Recognition of a DUF1579 domain-containing protein by a nanobody

Target, a DUF1579 domain-containing protein from Sphingosinicellaceae: MMRTLMAVVAAVALAGPVAAQTPQRDLAAQAAAMHKIDGLKGRWLGQGVRLNLDGTSYNFTQTMINEPHANGLLLTLEGKSLRQGPAEAFQPGSGSFAVISFDDKTGEYLLRSFGFGEMVPAKAELIAPSTFRWTAAAGPAMLRFTIDLSKPGVWNEVGERSGDGGKTWQATNKLVAYRVEER

Starting nanobody: EVQLQASGGGFVQPGGSLRLSCAASGATSSFSLMGWFRQAPGKEREFVSAIWVAHENIHYYADSVKGRFTISRDNSKNTVYLQMNSLRAEDTATYYCAWREIRRGGYDITYWGQGTQVTVSS

Predicted structure:
Amino acid sequence: MMRTLMAVVAAVALAGPVAAQTPQRDLAAQAAAMHKIDGLKGRWLGQGVRLNLDGTSYNFTQTMINEPHANGLLLTLEGKSLRQGPAEAFQPGSGSFAVISFDDKTGEYLLRSFGFGEMVPAKAELIAPSTFRWTAAAGPAMLRFTIDLSKPGVWNEVGERSGDGGKTWQATNKLVAYRVEER
Amino acid sequence: EVQLQASGGGFVQPGGSLRLSCAASGATSSFSLMGWFRQAPGKEREFVSAIWVAHENIHYYADSVKGRFTISRDNSKNTVYLQMNSLRAEDTATYYCAWREIRRGGYDITYWGQGTQVTVSS
Repeated sequence: MMRTLMAVVAAVALAGPVAAQTPQRDLAAQAAAMHKIDGLKGRWLGQGVRLNLDGTSYNFTQTMINEPHANGLLLTLEGKSLRQGPAEAFQPGSGSFAVISFDDKTGEYLLRSFGFGEMVPAKAELIAPSTFRWTAAAGPAMLRFTIDLSKPGVWNEVGERSGDGGKTWQATNKLVAYRVEER
Repeated sequence: EVQLQASGGGFVQPGGSLRLSCAASGATSSFSLMGWFRQAPGKEREFVSAIWVAHENIHYYADSVKGRFTISRDNSKNTVYLQMNSLRAEDTATYYCAWREIRRGGYDITYWGQGTQVTVSS
């Protein structure tokens, strides 16, 4: 048999997926949609406030490292929040991780958030050319995050909670971050 | 690998001023936090001040030094200064600078400099 094992790392090709029986994916549509949210990419440093339900609040510093993967079909978002003062910045901080993709069959951005041993899926959308929003369930409540990137190099974020199925929303955090350039 | 050179310590009377410097060599990333810690004999090391290299307007002070100490950085982003005014006997300590690089996947690295002595006494 004149089979050539040309791809040293092509385990997928050697695994021989049944491509003829698999529904086709429009990778060009996925890539095009992901390019529309390129403004989320990069390294970000900012400050914000978290608003607790009991009326108290606290300030935090946020770092984010948002990187493309899988030839731009995926975007990973890694965030760290520092709340207990700047000495915490020299210790491991609390972190979050998410993956954004585009489902070309539904025409929706999907965000999968990982933290505290859980994966929380969210649907996302561009609600304006430079404004990205995602909404996720949090038990009986809903969480929504709106990111305004209309000013170059500026990340304006508002997080909101709804306890009534999305009829009314209360702010839970606000964040302003600035893009950090590579040296 | 980042190497840190701290300087500017010395002896001063109460109410006096000193300026500490911490110069980083080998640093390649502006996504970094530079800070000052201090340790007096018999006490644990405590935070003093810190500044984000990329955004100098994001900085921090321990409550005990607010209004008296000012942290800043030079235009090259490789040197951080701590201007210490209205010094008190309680500020007597060995001062250490630290440089923390923020990296993906929780691989942040903190580098520590050698200490510089600050002594405030009449």

The site spanned a strand surface, including target R43, L45, T61, T63, I65, E78 and K80, a helical patch bearing P86, A89 and F90, and the tail around V180. All structures and binding outcomes here were computed, and none was measured experimentally. Numbering runs sequentially along each chain, without an antibody scheme. Each design was made from, and compared with, the best so far, called the reference. Edited residues are always the binder's.

Design 1. I102Y replaced a CDR3 isoleucine that grazed target R43, T63 and I65. Placed in the reference, it shifted predicted binding unfavorably. Y102 hydrogen-bonded to the target A89 backbone, while binder K77 and N78 lost their bonds to target R183. The larger ring may have displaced the binder.

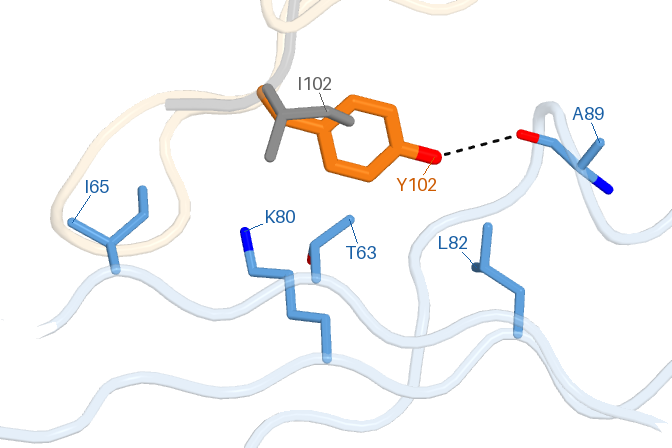
Close-up of I102Y near target T63, I65 and A89, with the old side chain gray, the new one orange and target residues blue. Throughout, dashed lines are the polar contacts of just the one model drawn; some don't hold up in repeat predictions, and the text doesn't count them.

Design 2. I58L changed a CDR2 residue resting on target L45 and Q47, and R100P a CDR3 arginine that lay against F90 and hydrogen-bonded to the A89 backbone. What the pair produced was much weaker predicted binding. No reliable pose emerged. Proline may have strained the loop, but neither edit was tested alone.

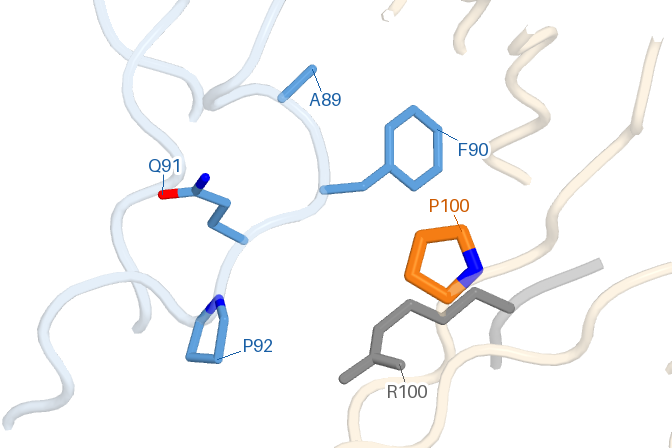
Close-up of R100P with target A89, F90 and Q91.

Design 3. L33I, A98P and R104Y altered residues that touched, respectively, target A89 and F90, F90 alone, and I65 and E67. The computed verdict was strongly destabilizing for binding. The complex could not be modelled with confidence, leaving the cause open.

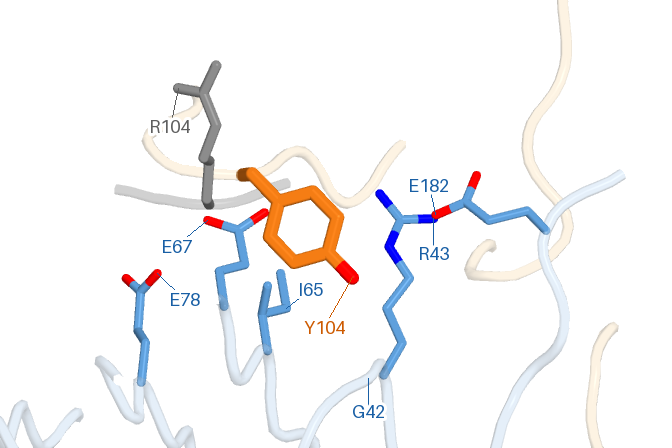
Close-up of R104Y, overlaid on the reference pose, near target I65, E67 and E78.

Design 4. L33I alone reshaped the CDR1 side chain on target A89 and F90. It shifted predicted binding favorably and became the reference. I33 kept both contacts, and the backbones of binder R103 and G105 gained hydrogen bonds to target K80, although bonds to E181 and R183 disappeared. A subtle reseating may have helped CDR3. The result also pointed to A98P or R104Y as the trouble in design 3.

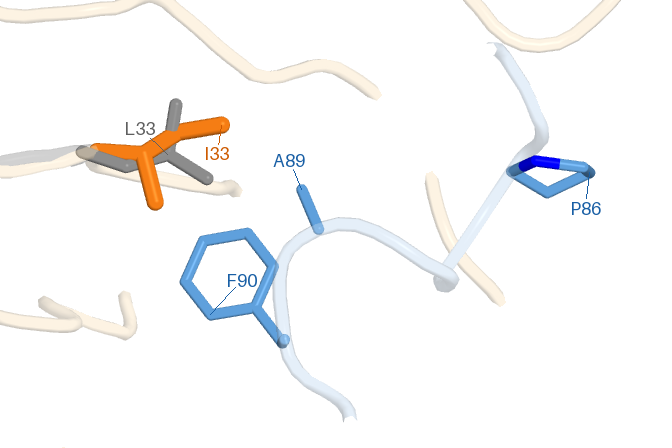
Close-up of L33I with target P86, A89 and F90.

Design 5. S30N, I58G and R104I replaced a serine skimming the target's tail, an isoleucine covering L45, G46 and Q47, and an arginine salt-bridged to E67. Together they produced far weaker predicted binding, with no dependable pose. Removing both nonpolar cover and a charge pair was a plausible cause.

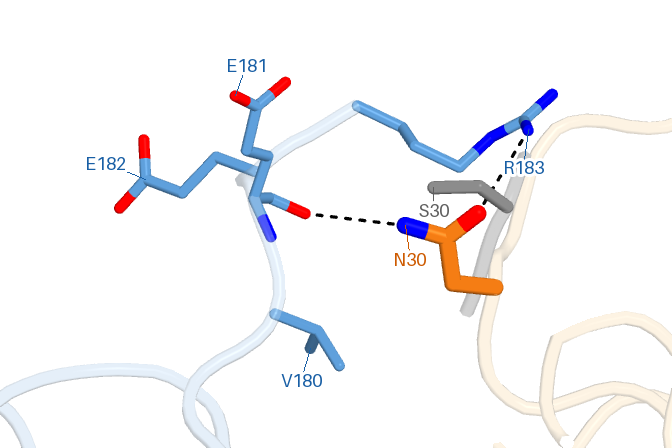
Close-up of S30N with target V180, E181 and R183.

Design 6. R100G, G105S and D108G changed CDR3 residues that respectively lay on target F90, bonded through the backbone to E78 and K80, and formed a salt bridge with K80. The predicted effect was heavily destabilizing. All three positions retained only glancing contacts, and binder R103 also lost its bond to K80. The new glycines probably loosened the loop as well as removing side chains.

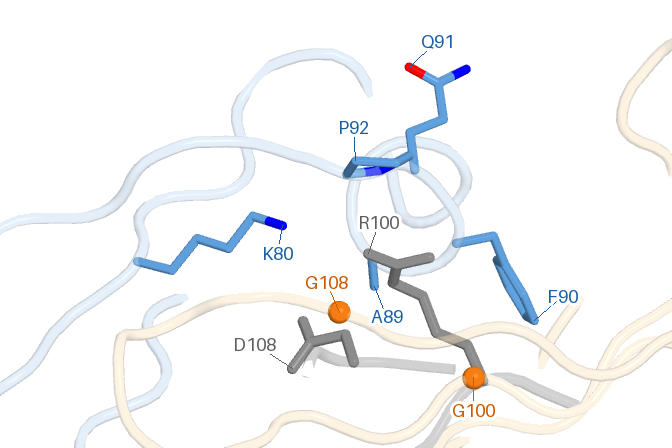
Close-up of R100G and D108G with target K80, A89 and F90.

Design 7. W52F shrank the CDR2 ring lying across target L45, T61, T63 and L82. It left predicted binding about where it was and was not kept. F52 held L45 and T61, and binder T110 gained contact with target F90. The smaller ring apparently covered enough of the strands.

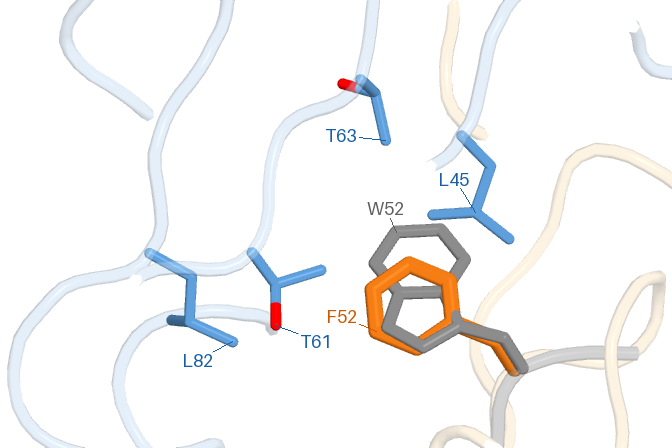
Close-up of W52F with target L45, T61, T63 and L82.

Design 8. F31W enlarged a CDR1 residue nestled among target R43, W44, T63, I65 and V180. It came with I33F, at the contact with A89 and F90, and G105S, beside E78 and K80. What resulted was much weaker predicted binding, without a trustworthy pose. The added bulk may have crowded these sites.

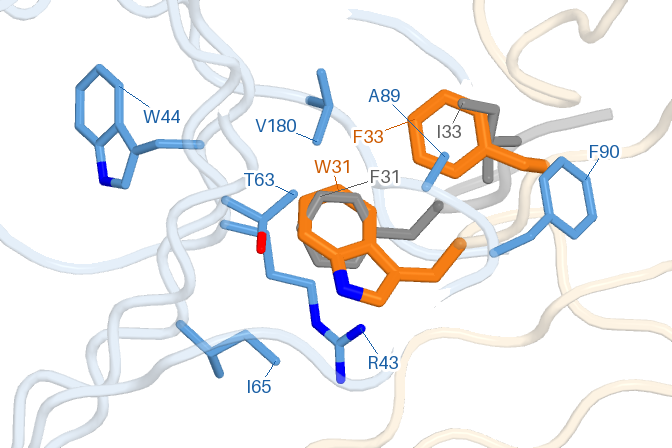
Close-up of F31W and I33F with target W44, I65, F90 and V180.

Design 9. S30Y, F31Q and G105Y changed the light contact with the target's tail, the ring against I65 and V180, and the glycine bonded to E78 and K80. The model judged the set severely destabilizing and gave no convincing pose. Polar glutamine may have suited the largely nonpolar patch poorly, though either tyrosine could have contributed.

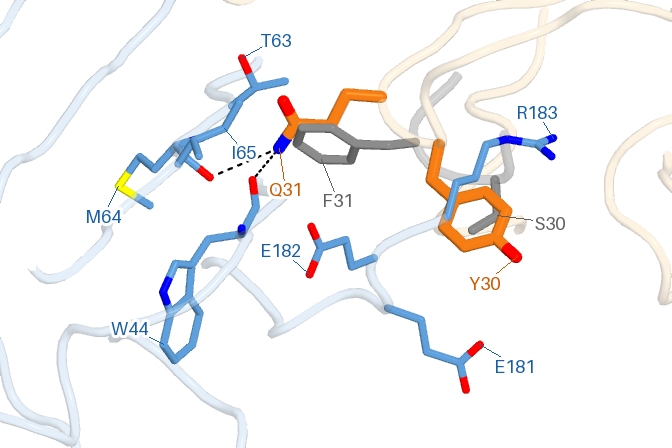
Close-up of F31Q and S30Y with target W44, I65, E181 and R183.

Design 10. A50G and W99F altered residues that brushed target F90, and R100F one that pressed against it. In the reference, they shifted predicted binding sharply for the worse. F100 still met F90, but F99 made no lasting contact and binder G105 lost its bond to target K80. Reshaping the base of CDR3 may have disturbed its tip.

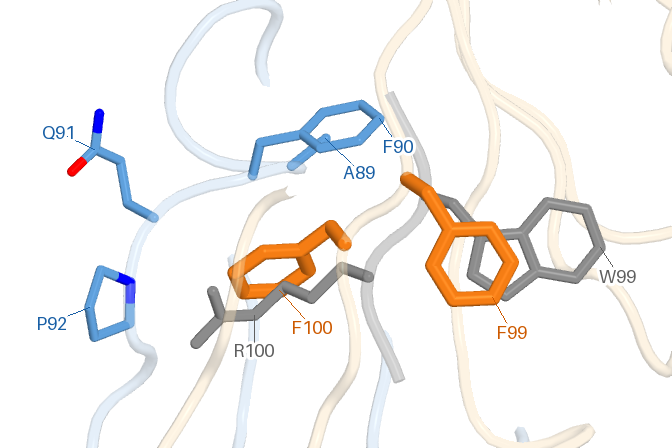
Close-up of R100F and W99F with target A89, F90 and Q91.

Design 11. G105A added a methyl group to the glycine whose backbone bonded to target E78 and K80. What it produced was essentially unaltered predicted binding, and glycine stayed. A105 kept only the E78 bond, suggesting that a small side chain was tolerable and this particular K80 bond dispensable.

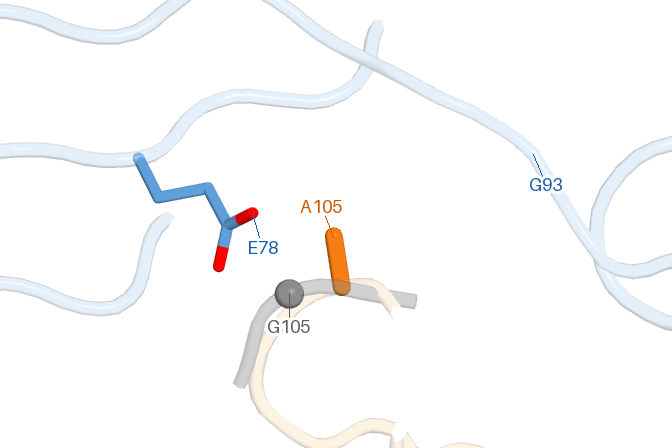
Close-up of G105A with target E78 and G93.

Design 12. S30R replaced the serine skimming target V180, E181 and R183, and H55N a CDR2 histidine resting on Y178. The computed verdict was stabilizing, and both edits entered the reference. R30 hydrogen-bonded to the E181 backbone and lay along R183, while N55 only grazed L45. Arginine's reach toward the tail offered a plausible explanation, but the edits were never separated.

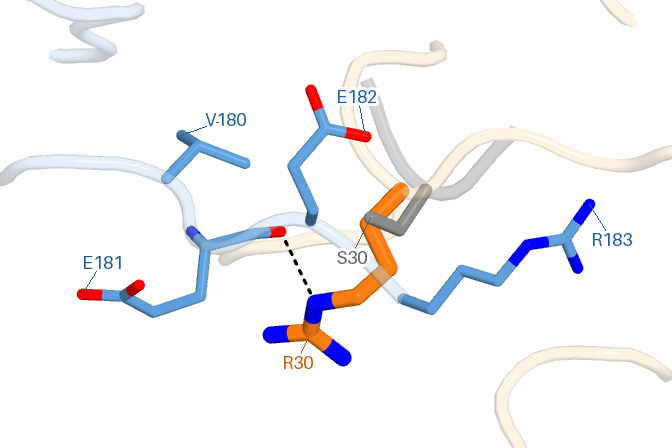
Close-up of S30R with target V180, E181 and R183.

Design 13. I58R put a charge in place of the isoleucine on target L45 and Q47. It shifted predicted binding very unfavorably. R58 retained Q47 but lost L45, suggesting that this spot needed compact nonpolar cover, although the leucine in design 2 left open how exact the shape had to be.

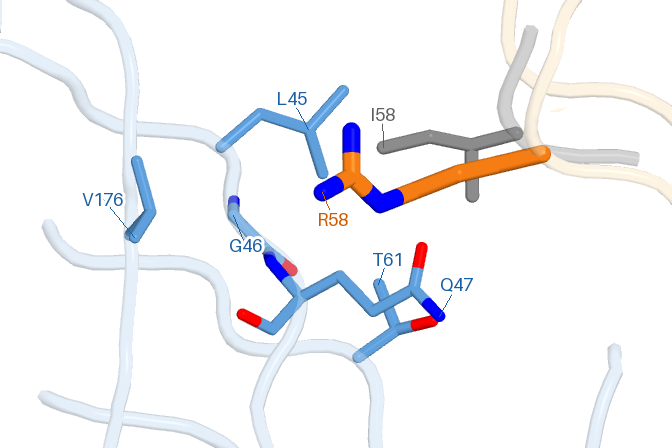
Close-up of I58R with target L45, Q47 and T61.

Design 14. T28I changed a CDR1 residue with no lasting target contact. R100Y replaced an arginine that now lay against target A89, F90 and Q91 and hydrogen-bonded to the A89 and Q91 backbones. The pair produced much weaker predicted binding. I28 stayed clear of the target, and Y100 kept F90 and Q91 but lost A89, a change that hardly explained so large a drop.

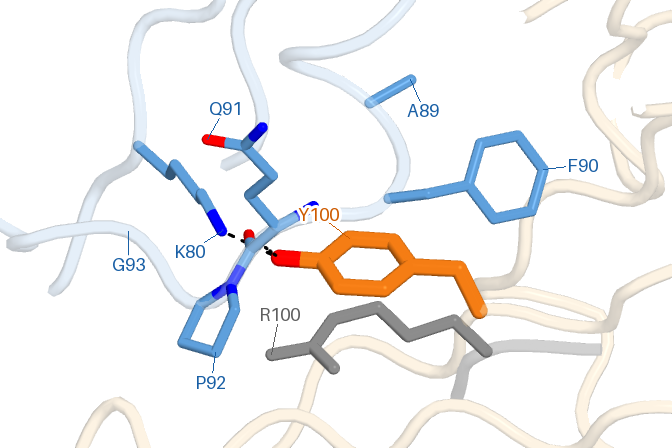
Close-up of R100Y with target A89, F90 and Q91.

Design 15. A98S and T110V altered residues respectively resting on and brushing target F90, while R100I replaced the arginine spanning A89 to Q91. The predicted effect was destabilizing. I100 touched P86 and F90 without hydrogen bonds, V110 still only brushed F90, and both S98 and binder I33 lost it. The enclosure around that ring had probably loosened.

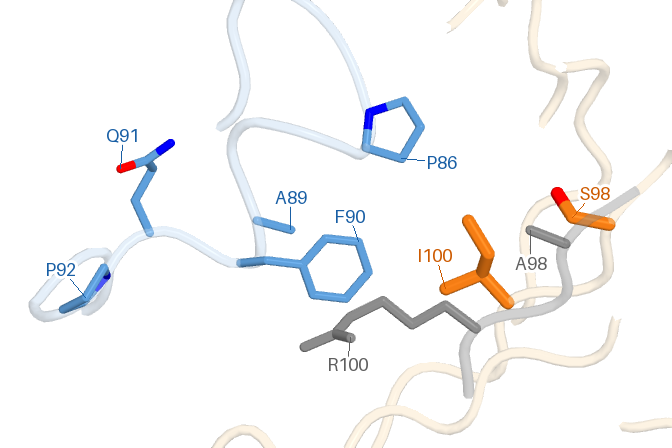
Close-up of R100I and A98S with target P86, A89 and F90.

Design 16. F31L trimmed the ring among target R43, W44, T63, I65 and V180, R100A shortened the arginine along A89 to Q91, and R103E reversed a charge barely reaching I65 and E78. Together they shifted predicted binding unfavorably. L31 lost only W44, A100 kept only F90, and E103 formed a salt bridge with target R43. That bridge apparently could not offset the losses.

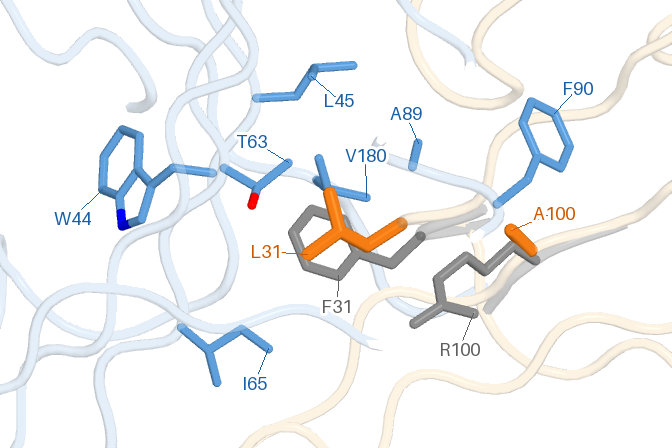
Close-up of F31L and R100A with target W44, I65, F90 and V180.

Design 17. R100Y alone replaced the arginine bonded to the target A89 and Q91 backbones. What it produced was weaker predicted binding. Y100 lay on A89 and F90 but made neither bond. Flexible, hydrogen-donating arginine probably fitted this edge better, consistent with every other replacement tried there. The steeper fall in design 14 suggested an added cost from T28I.

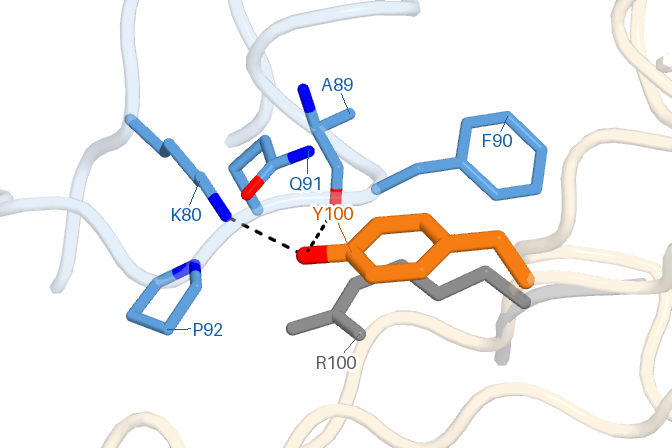
Close-up of R100Y with target K80, A89, F90 and Q91.

Design 18. F31L again trimmed the ring beside target W44, I33L restored leucine against A89 and F90, and G106S changed a CDR3 glycine lacking any lasting contact. The computed verdict was stabilizing, and all three were kept. L31 retained R43, T63, I65 and V180, L33 held both its partners, and binder T110 settled against target F90. S106 stayed off the target. These modest changes did not reveal which edit helped.

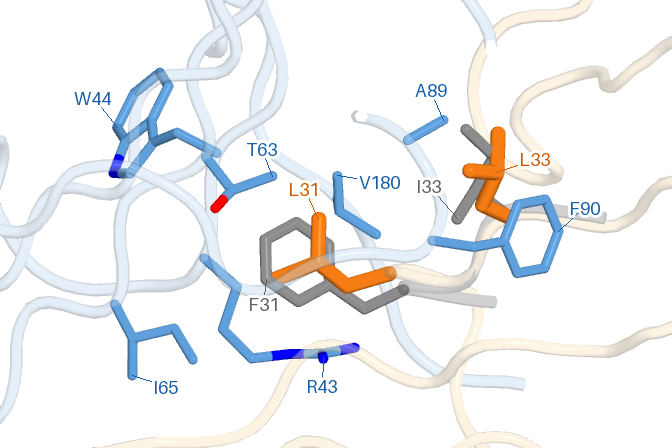
Close-up of F31L and I33L with target T63, I65, F90 and V180.

Design 18 was the best overall, with a confidently modelled interface and far better predicted binding than the start. It carried S30R, F31L, H55N and G106S, position 33 having returned to leucine.

Final nanobody: EVQLQASGGGFVQPGGSLRLSCAASGATSRLSLMGWFRQAPGKEREFVSAIWVANENIHYYADSVKGRFTISRDNSKNTVYLQMNSLRAEDTATYYCAWREIRRGSYDITYWGQGTQVTVSS

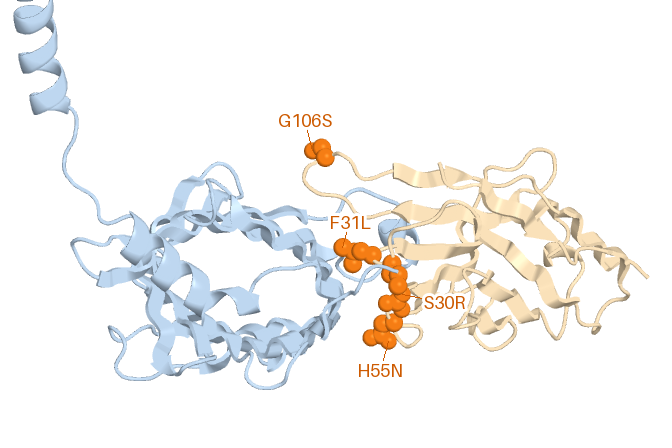
The whole final complex, with the target pale blue, the binder pale orange and side chains differing from the start as orange spheres.

The predictions favored enclosing target F90 with binder L33, F37, F47, A98, R100 and T110, with leucine or isoleucine at 33 and arginine at 100. On the strands, they favored leucine or phenylalanine at binder 31 against target I65 and V180, an aromatic at 52 over L45 and T61, and isoleucine at 58 on L45. Polar contacts completed the preferred interface: binder S29 to target R43, Y60 to T61, D108 to K80, and the CDR3 backbone, with a small residue at 105, to E78 and K80. Arginine at 30 suited the tail, with the caveat that it arrived alongside N55.

The predictions disfavored arginine at 58, tyrosine at 102 and replacing R100. On the less direct evidence of combined edits, they also disfavored prolines or extra glycines in CDR3 and larger rings at 31 and 33.